The surface in question on the PBP domain-containing protein of Zhongshania aliphaticivorans poses a mixed chemical problem. Its helices and loops place arginines and histidines beside valines, leucines and tyrosines, so a partner has to cover nonpolar patches without stranding the charged and polar groups between them.

Target sequence: MTGIAGLPVCQFIICLRQRAIHTLLLLLASINAFGNAGDNAEPSFVVVVNKTVPEARLTPVDLRAIFSIRKRSWSDGSPIRVFVLQESDSLHHQFCQSALHSYPYVLRDHWDRMTFSGTGVAPTVVKNQQEMVHMVVKTPGAIGYVHTSSILDENHNLTVTYSYPERSYSYSEEQ

Starting design, a 71-residue minibinder: MIEAMRAFFRELLRRRADLPEFDRLTEEFLRENPGIGPRADAFVSFMYLFLDDEDVDEEEALRDFDLFFSN

Co-folded model of the target and the binder:
């Protein structure tokens, strides 16, 4: 057991590895857990689709295309039904940042302009993760996201197509 | 300024920039165009939605840009 706190060094290293010449605000926000306790310490989520969806895996590029409403059909031609959490939801913020590299308001403005101009159909907003699971399970072609804990792999009517962070057991080290 | 942003976005789409190239070119653009100011975060976030995607149609993406930035 280390003599100080056990884990703070790893968090510094992770922040420094981002490497992009990014704003100090991002660095300050990412290195501070802000004192939040363990059940907030490792927010991980999965992207889930209805069992009718033919795709087994989605890349970050796919997610950006789907959630920006550029990609509108699955590989079998069936329509994509996009569901999102409310803009105030902390998981929605995490999903936008981690998977889409965007801010919630930028996505909202994009969706609103598509709707106003008639060039696309905005995602359907759900109230919470329980409703997200329900809607994805019951809606052919649906896609959404939830905390990993919200699915326990016993729901046979949906498929996990993307996980954040990636599920390869802390094997992010490149050779 | 909007015209410069639009031209830059079109060039990124044309190049099919990957993440490192996007980061480098975007940092340079922002440094050379300080007048973009408070729009920088929205501009970067908007462009990122189109990053690294071979299926992006340039005309549609530029139309989305024009709508987003009120052109």
């Amino acid at each position: 057991m280390t003599g100080i706190a056990g884990l703070p060094v790893c968090q510094f290293i992770i922040c420094l590895r981002q490497r992009a010449i990014h704003t100090l605000l991002l660095l300050l926000a990412s290195i501070n857990a802000f004192g939040n306790a363990g059940d907030n310490a490792e927010p991980s989520f999965v992207v889930v689709v209805n069992k009718t969806v033919p795709e087994a895996r989605l890349t970050p590029v796919d997610l950006r295309a789907i959630f920006s409403i550029r990609k509108r059909s699955w590989s079998d031609g069936s329509p994509i039904r996009v569901f999102v959490l409310q803009e105030s939801d902390s998981l929605h913020h995490q999903f936008c940042q981690s998977a889409l590299h965007s801010y919630p308001y930028v996505l909202r403005d994009h969706w609103d302009r598509m709707t106003f101009s008639g060039t696309g159909v905005a995602p359907t907003v759900v109230k919470n993760q329980q409703e997200m699971v329900h809607m994805v399970v019951k809606t052919p072609g649906a896609i959404g996201y939830v905390h990993t804990s919200s699915i326990l792999d016993e729901n046979h009517n949906l498929t996990v197509t993307y996980s954040y962070p990636e599920r390869s057991y802390s094997y992010s080290e490149e050779q | 300024m909007i015209e410069a942003m639009r031209a830059f976005f079109r060039e990124l789409l044309r190049r099919r920039a990957d993440l490192p190239e996007f980061d480098r070119l975007t940092e340079e653009f922002l440094r050379e165009n300080p007048g973009i100011g408070p729009r920088a975060d929205a501009f970067v976030s908007f462009m990122y939605l189109f990053l690294d995607d071979e299926d992006v149609d340039e005309e549609e993406a530029l139309r989305d840009f024009d709508l987003f930035f009120s052109n």

Every structure described here, and every gain, loss or neutral effect, was computed rather than measured. Each round edited the best design so far and was compared with it. The starting binder met the target through helix 3, helix 4 and the loop between them. Edited residues always belong to the binder, and their contact partners to the target.

## Round 1: Leu67

Leu67 was changed to Asp. The leucine, in helix 4, lay against target Ser117 and hydrogen-bonded through its backbone to Arg113. Predicted binding was worse than for the starting design. Asp67 kept the backbone bond but lost Ser117, the binder shifted, and its Asp64 and Phe68 both left target His110. Nonpolar bulk here probably helped seat the helix.

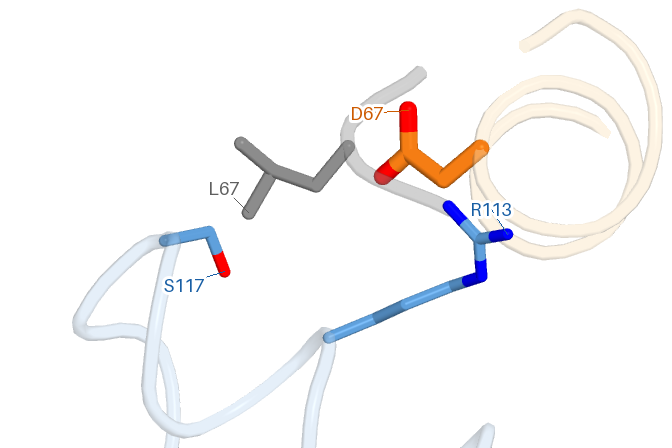
Leu67 to Asp near target Arg113 and Ser117, with the old side chain gray, the new one orange and target residues blue. In every panel, a dashed line is a polar contact in that particular model; the text counts only contacts that most of the models share.

## Round 2: Leu49

Leu49 was changed to Trp. This helix 3 residue touched target Ser68 and Leu107, with a backbone hydrogen bond to Arg70. The variant's modelled binding was on par with the start. Trp49 kept those contacts and added Val106 and His110, but the binder's Val56, Asp64 and Phe68 each lost a contact. Gains and losses apparently cancelled.

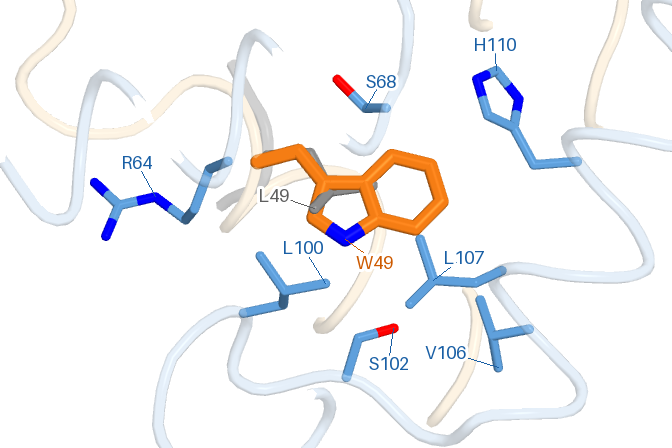
Leu49 to Trp among target Ser68, Val106, Leu107 and His110.

## Round 3: Asp64

Asp64, which rested on target His110 from helix 4, was changed to Phe. The edit was a large downgrade to predicted binding. Phe64 retained His110 and also reached Met114, so the contacts alone did not explain the drop. Removing a negative charge facing an arginine-rich surface may have contributed.

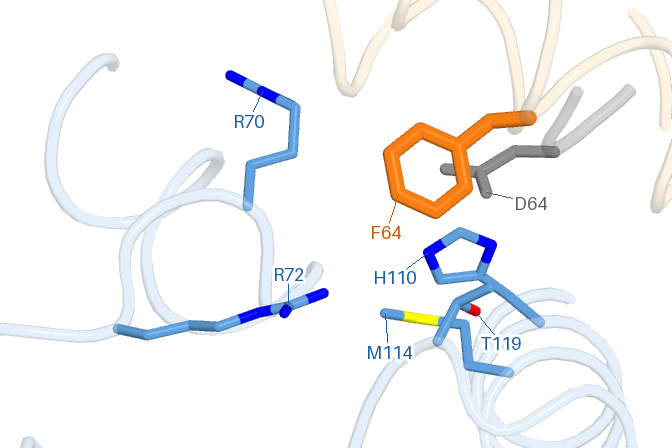
Asp64 to Phe near target His110 and Met114.

## Round 4: Asp41

Asp41, a helix 3 residue lying against target Tyr103, was changed to Met. Computed binding was judged far worse. Met41 still met Tyr103, but the binder shifted and its Phe68 no longer packed against target Arg113. The displacement may have been the cost, although its cause was unclear.

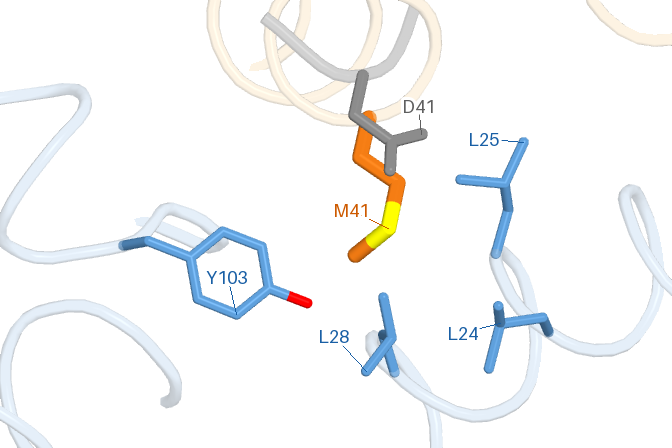
Asp41 to Met beside target Tyr103.

## Round 5: Leu19 and Phe50

Leu19 was changed to Arg and Phe50 to Tyr. Leu19, in helix 2, had no consistent target contact, while Phe50, in helix 3, leaned on target Arg70. Binding was predicted to be stronger, and both edits were carried forward. Arg19 grazed His101, and Tyr50 stayed on Arg70. Aromatic rings commonly pair well with arginine, but this round could not divide the credit between the edits.

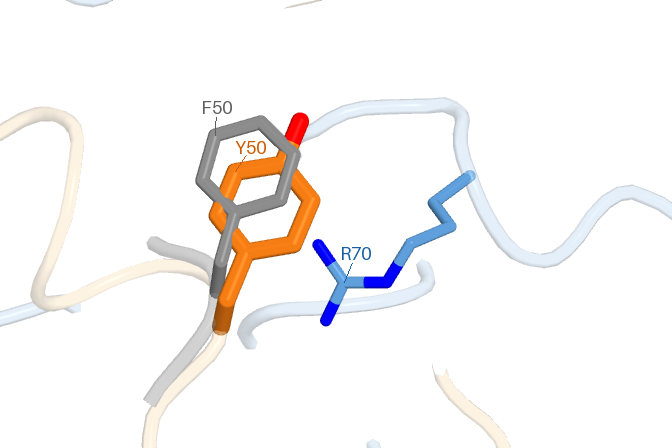
Phe50 to Tyr beside target Arg70.

## Round 6: Tyr50 and Leu51

Tyr50 was changed to Glu and Leu51 to Tyr. Tyr50 lay on target Arg70, and the backbone of Leu51, in the loop, hydrogen-bonded to Arg64. Together the edits were a severe downgrade to expected binding. No reliable bound arrangement emerged, so new contacts could not be read. Either the lost ring at position 50 or the added bulk at 51 could have been responsible.

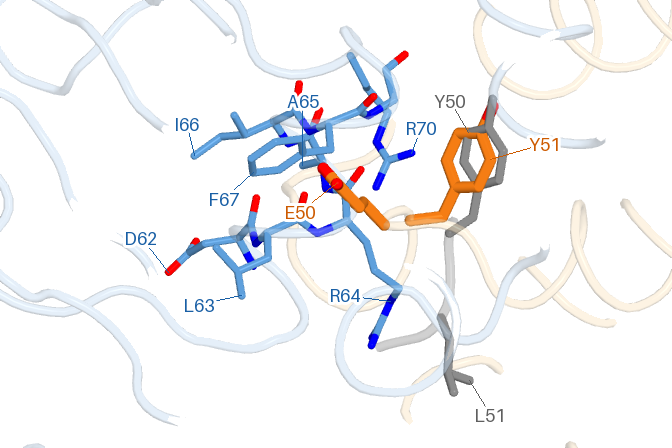
Tyr50 to Glu and Leu51 to Tyr near target Arg64 and Arg70, with the variant laid onto the earlier design's pose.

## Round 7: Tyr48

Tyr48 was changed to Ser. In helix 3, the tyrosine touched target His101 and made a backbone hydrogen bond to Arg64. Predicted binding was judged better, and the variant became the best design so far. Ser48 kept both interactions, and the binder's Ser45 gained a backbone hydrogen bond to target Ser102. The smaller side chain plausibly let the helix settle more snugly.

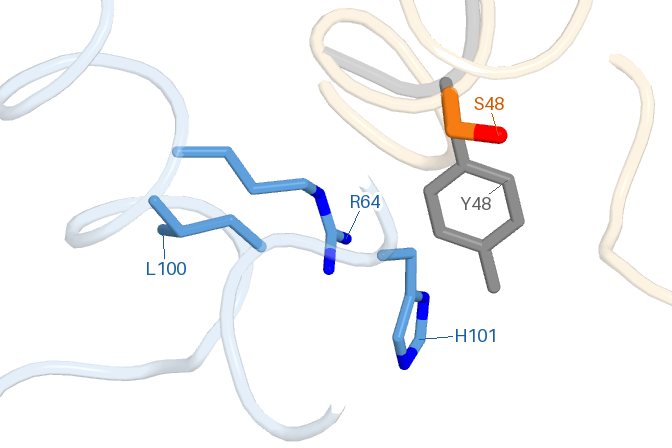
Tyr48 to Ser near target Arg64 and His101.

## Round 8: Asp52

Asp52, a loop residue in slight contact with target Val61 and Arg64, was changed to Leu. Modelled binding was much weaker than that of the best design so far. Leu52 only brushed Val61, although the binder's Phe68 gained packing against target Arg113. The aspartate may have offered Arg64 a favorable charge or helped shape the loop.

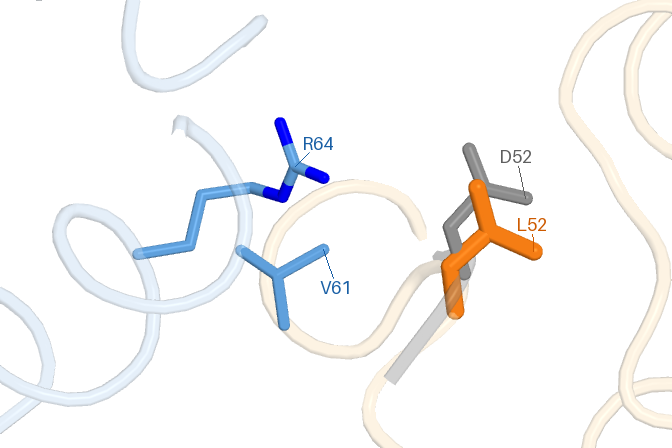
Asp52 to Leu near target Val61 and Arg64.

## Round 9: Tyr50

Tyr50, still against target Arg70, was changed back to Phe. This was a downgrade to computed binding. Phe50 made the same contact, so the comparison isolated the hydroxyl group and supported a contribution from Tyr50 in round 5. The more polar ring presumably suited the arginine better.

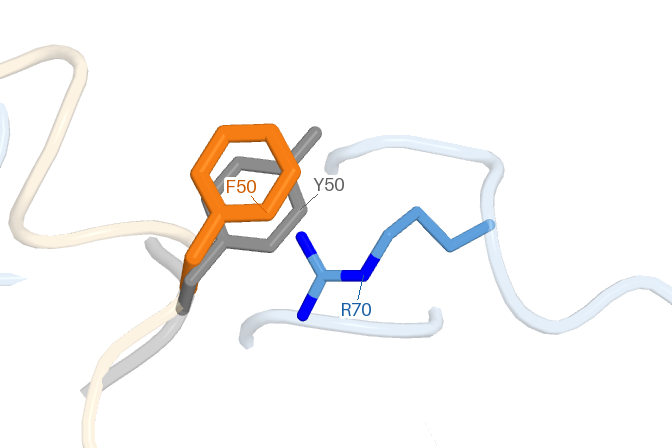
Tyr50 to Phe beside target Arg70.

## Round 10: Ser48

Ser48, with its target His101 contact and backbone bond to Arg64, was changed to Lys. The variant was predicted to bind worse. Lys48 preserved both interactions, but the backbone bond from binder Ser45 to target Ser102 disappeared. Both tyrosine and lysine at position 48 lacked that bond, suggesting that a large side chain hindered the fit.

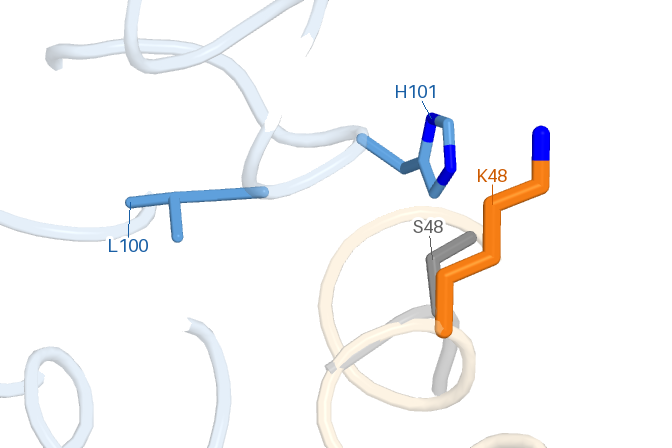
Ser48 to Lys near target Leu100 and His101.

## Round 11: Val56

Val56, a loop residue at the fringe of target Arg70, was changed to Tyr. Expected binding was far weaker. Tyr56 found no lasting partner on the target. So slight a lost contact hardly explained the result, and the ring may instead have disturbed the binder's loop.

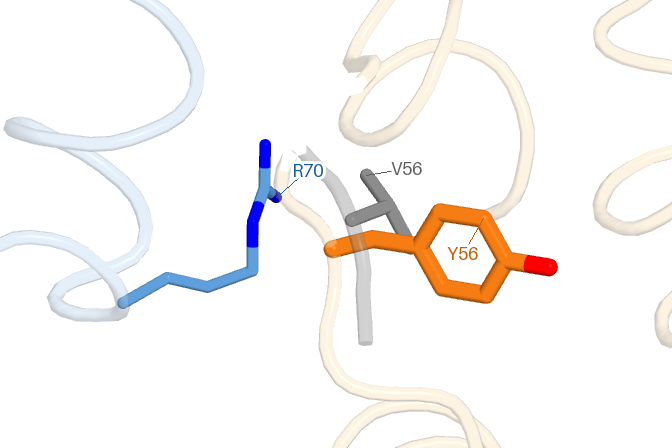
Val56 to Tyr near target Arg70.

## Round 12: Phe46

Phe46, which lightly touched target Val106 and His110 from helix 3, was changed to His. The edit was a major downgrade to predicted binding. His46 retained only a faint contact with His110, and two backbone hydrogen bonds vanished: binder Ser45 to target Ser102, and binder Phe68 to target Arg113. The nonpolar ring probably helped position both helices.

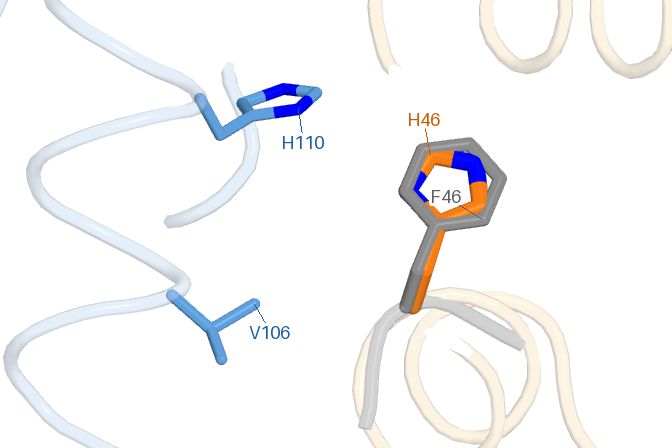
Phe46 to His near target Val106 and His110.

## Round 13: Ser45

Ser45 was changed to Glu. This helix 3 serine nestled against target Ser102, Tyr103 and Val106, with its backbone bonded to Ser102. Modelled binding was judged far worse. The variant had no dependable placement on the target. A longer, charged side chain probably did not fit this close-packed spot.

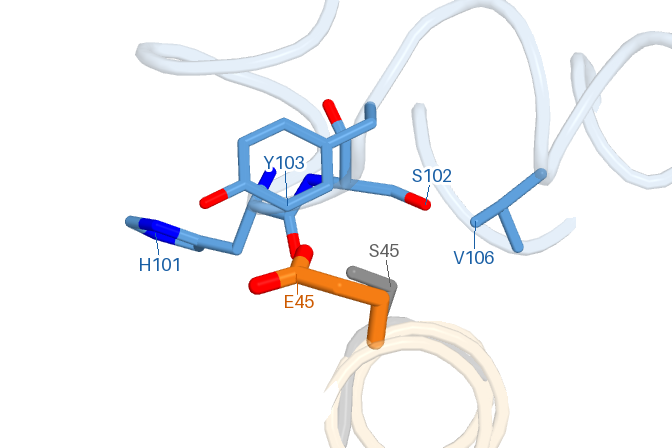
Ser45 to Glu among target Ser102, Tyr103 and Val106.

## Round 14: Asp41 and Phe46

Asp41 was changed to Ser and Phe46 to Thr. Asp41 rested on target Tyr103, and Phe46 skimmed Val106 and His110. Computed binding was much weaker. Ser41 only grazed Tyr103 and Tyr105, and Thr46 only Val106. The binder also lost the Ser45 backbone bond and the packing of Ser48 on target His101. The resemblance to round 12 pointed toward the loss of Phe46, though neither edit was tested alone.

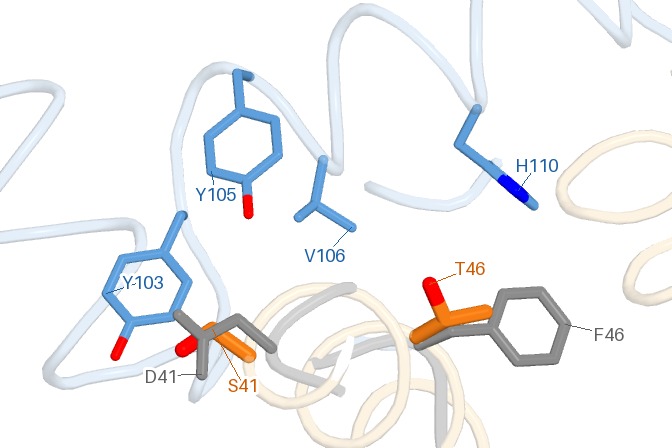
Asp41 to Ser and Phe46 to Thr near target Tyr103, Tyr105, Val106 and His110.

## Round 15: Asp41

Asp41, still against target Tyr103, was changed to Leu. The edit was neutral for predicted binding and was not kept. Leu41 made the same contact, suggesting that the charge was dispensable. Nonpolar character alone therefore seemed unlikely to explain the methionine result, obtained on an earlier design.

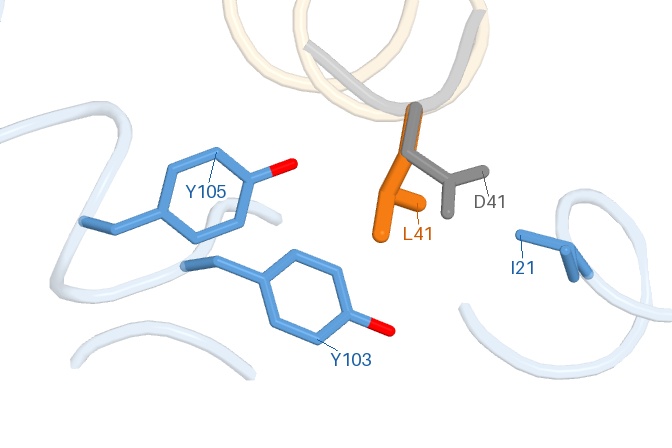
Asp41 to Leu near target Tyr103 and Tyr105, with the old binder laid onto the new pose.

## Round 16: Ser45 and Leu49

Ser45 was changed to Tyr and Leu49 to Asp. Ser45 sat against target Ser102, Tyr103 and Val106, and Leu49 against Ser102 and Leu107, with backbone bonds to Ser102 and Arg70 respectively. Predicted binding was far worse. The binder docked differently: Tyr45 just reached His101, while Asp49 touched Pro60, formed a salt bridge with Arg64 and hydrogen-bonded to His101. These contacts apparently could not replace the original fit, and either edit may have displaced it.

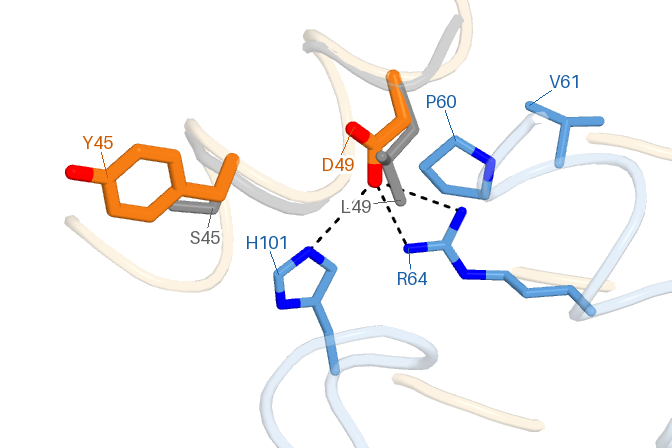
Ser45 to Tyr and Leu49 to Asp near target Pro60, Arg64 and His101, with the old binder laid onto the new pose.

## Round 17: Phe68

Phe68 was changed to Tyr. From helix 4, its ring covered target Val106, Asp109 and His110, and its backbone bonded to Arg113. Modelled binding was stronger, and the edit was carried forward. Tyr68 made the same contacts, leaving the gain without a clear explanation. Its hydroxyl may have suited the polar edge of this patch.

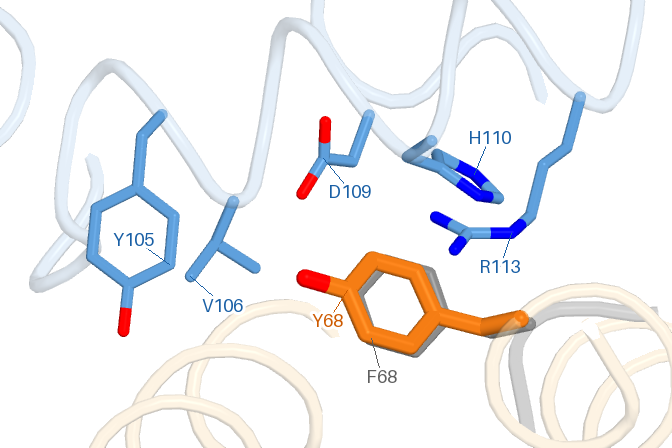
Phe68 to Tyr among target Val106, Asp109, His110 and Arg113.

## Round 18: Asp41

Asp41, the partner of target Tyr103, was changed to Ala. The edit was neutral for expected binding, and the aspartate stayed. Ala41 made only marginal contact with Tyr103 and Tyr105, implying that close packing here contributed little.

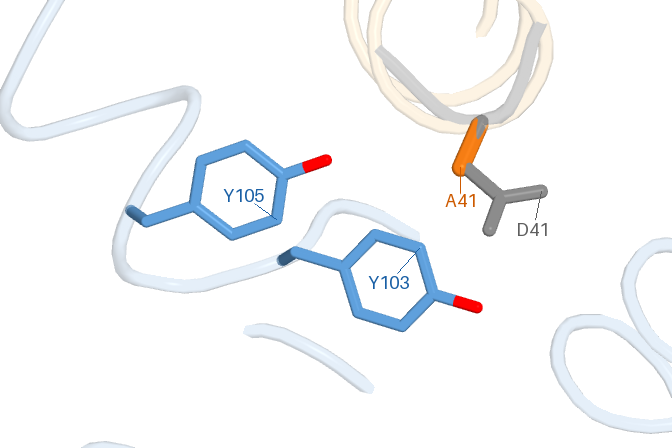
Asp41 to Ala near target Tyr103 and Tyr105, with the old binder laid onto the new pose.

## The resulting design

The best design overall came from round 17 and combined Leu19 to Arg, Tyr48 to Ser, Phe50 to Tyr and Phe68 to Tyr. Its predicted binding was far better than that of the start, and its interface was modelled with confidence.

Final sequence: MIEAMRAFFRELLRRRADRPEFDRLTEEFLRENPGIGPRADAFVSFMSLYLDDEDVDEEEALRDFDLYFSN

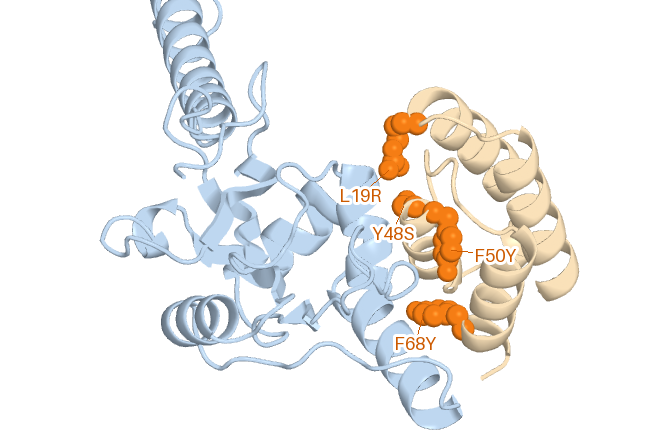
The final complex, with the target pale blue, the binder pale orange and the side chains that differ from the start as orange spheres.

## What the target wants

The predictions favored small residues where helix 3 met the target's loop. Binder Ser45 hydrogen-bonded to target Ser102 and the Tyr103 backbone, and Ser48 outperformed tyrosine and lysine beside His101. Position 49 accepted either leucine or tryptophan against target Leu107. Tyrosine was preferred to phenylalanine at two partly polar sites: position 50 on target Arg70, and position 68 on Val106, Asp109 and His110.

Backbone hydrogen bonds from binder positions 48, 49, 51 and 68 engaged target Arg64, Arg70 and Arg113, and binder Asp53 formed a salt bridge with Arg70. Binder Arg19 lay against target His101, but its own contribution was never isolated. Position 41 tolerated aspartate, leucine and alanine, although methionine fared poorly.

The predictions argued against large or charged residues at position 45, polar replacements for Phe46 or Leu67, a bulky ring at position 56, and nonpolar replacements for Asp52 or Asp64. They favored a close fit with well-placed polar groups over simply adding contacts.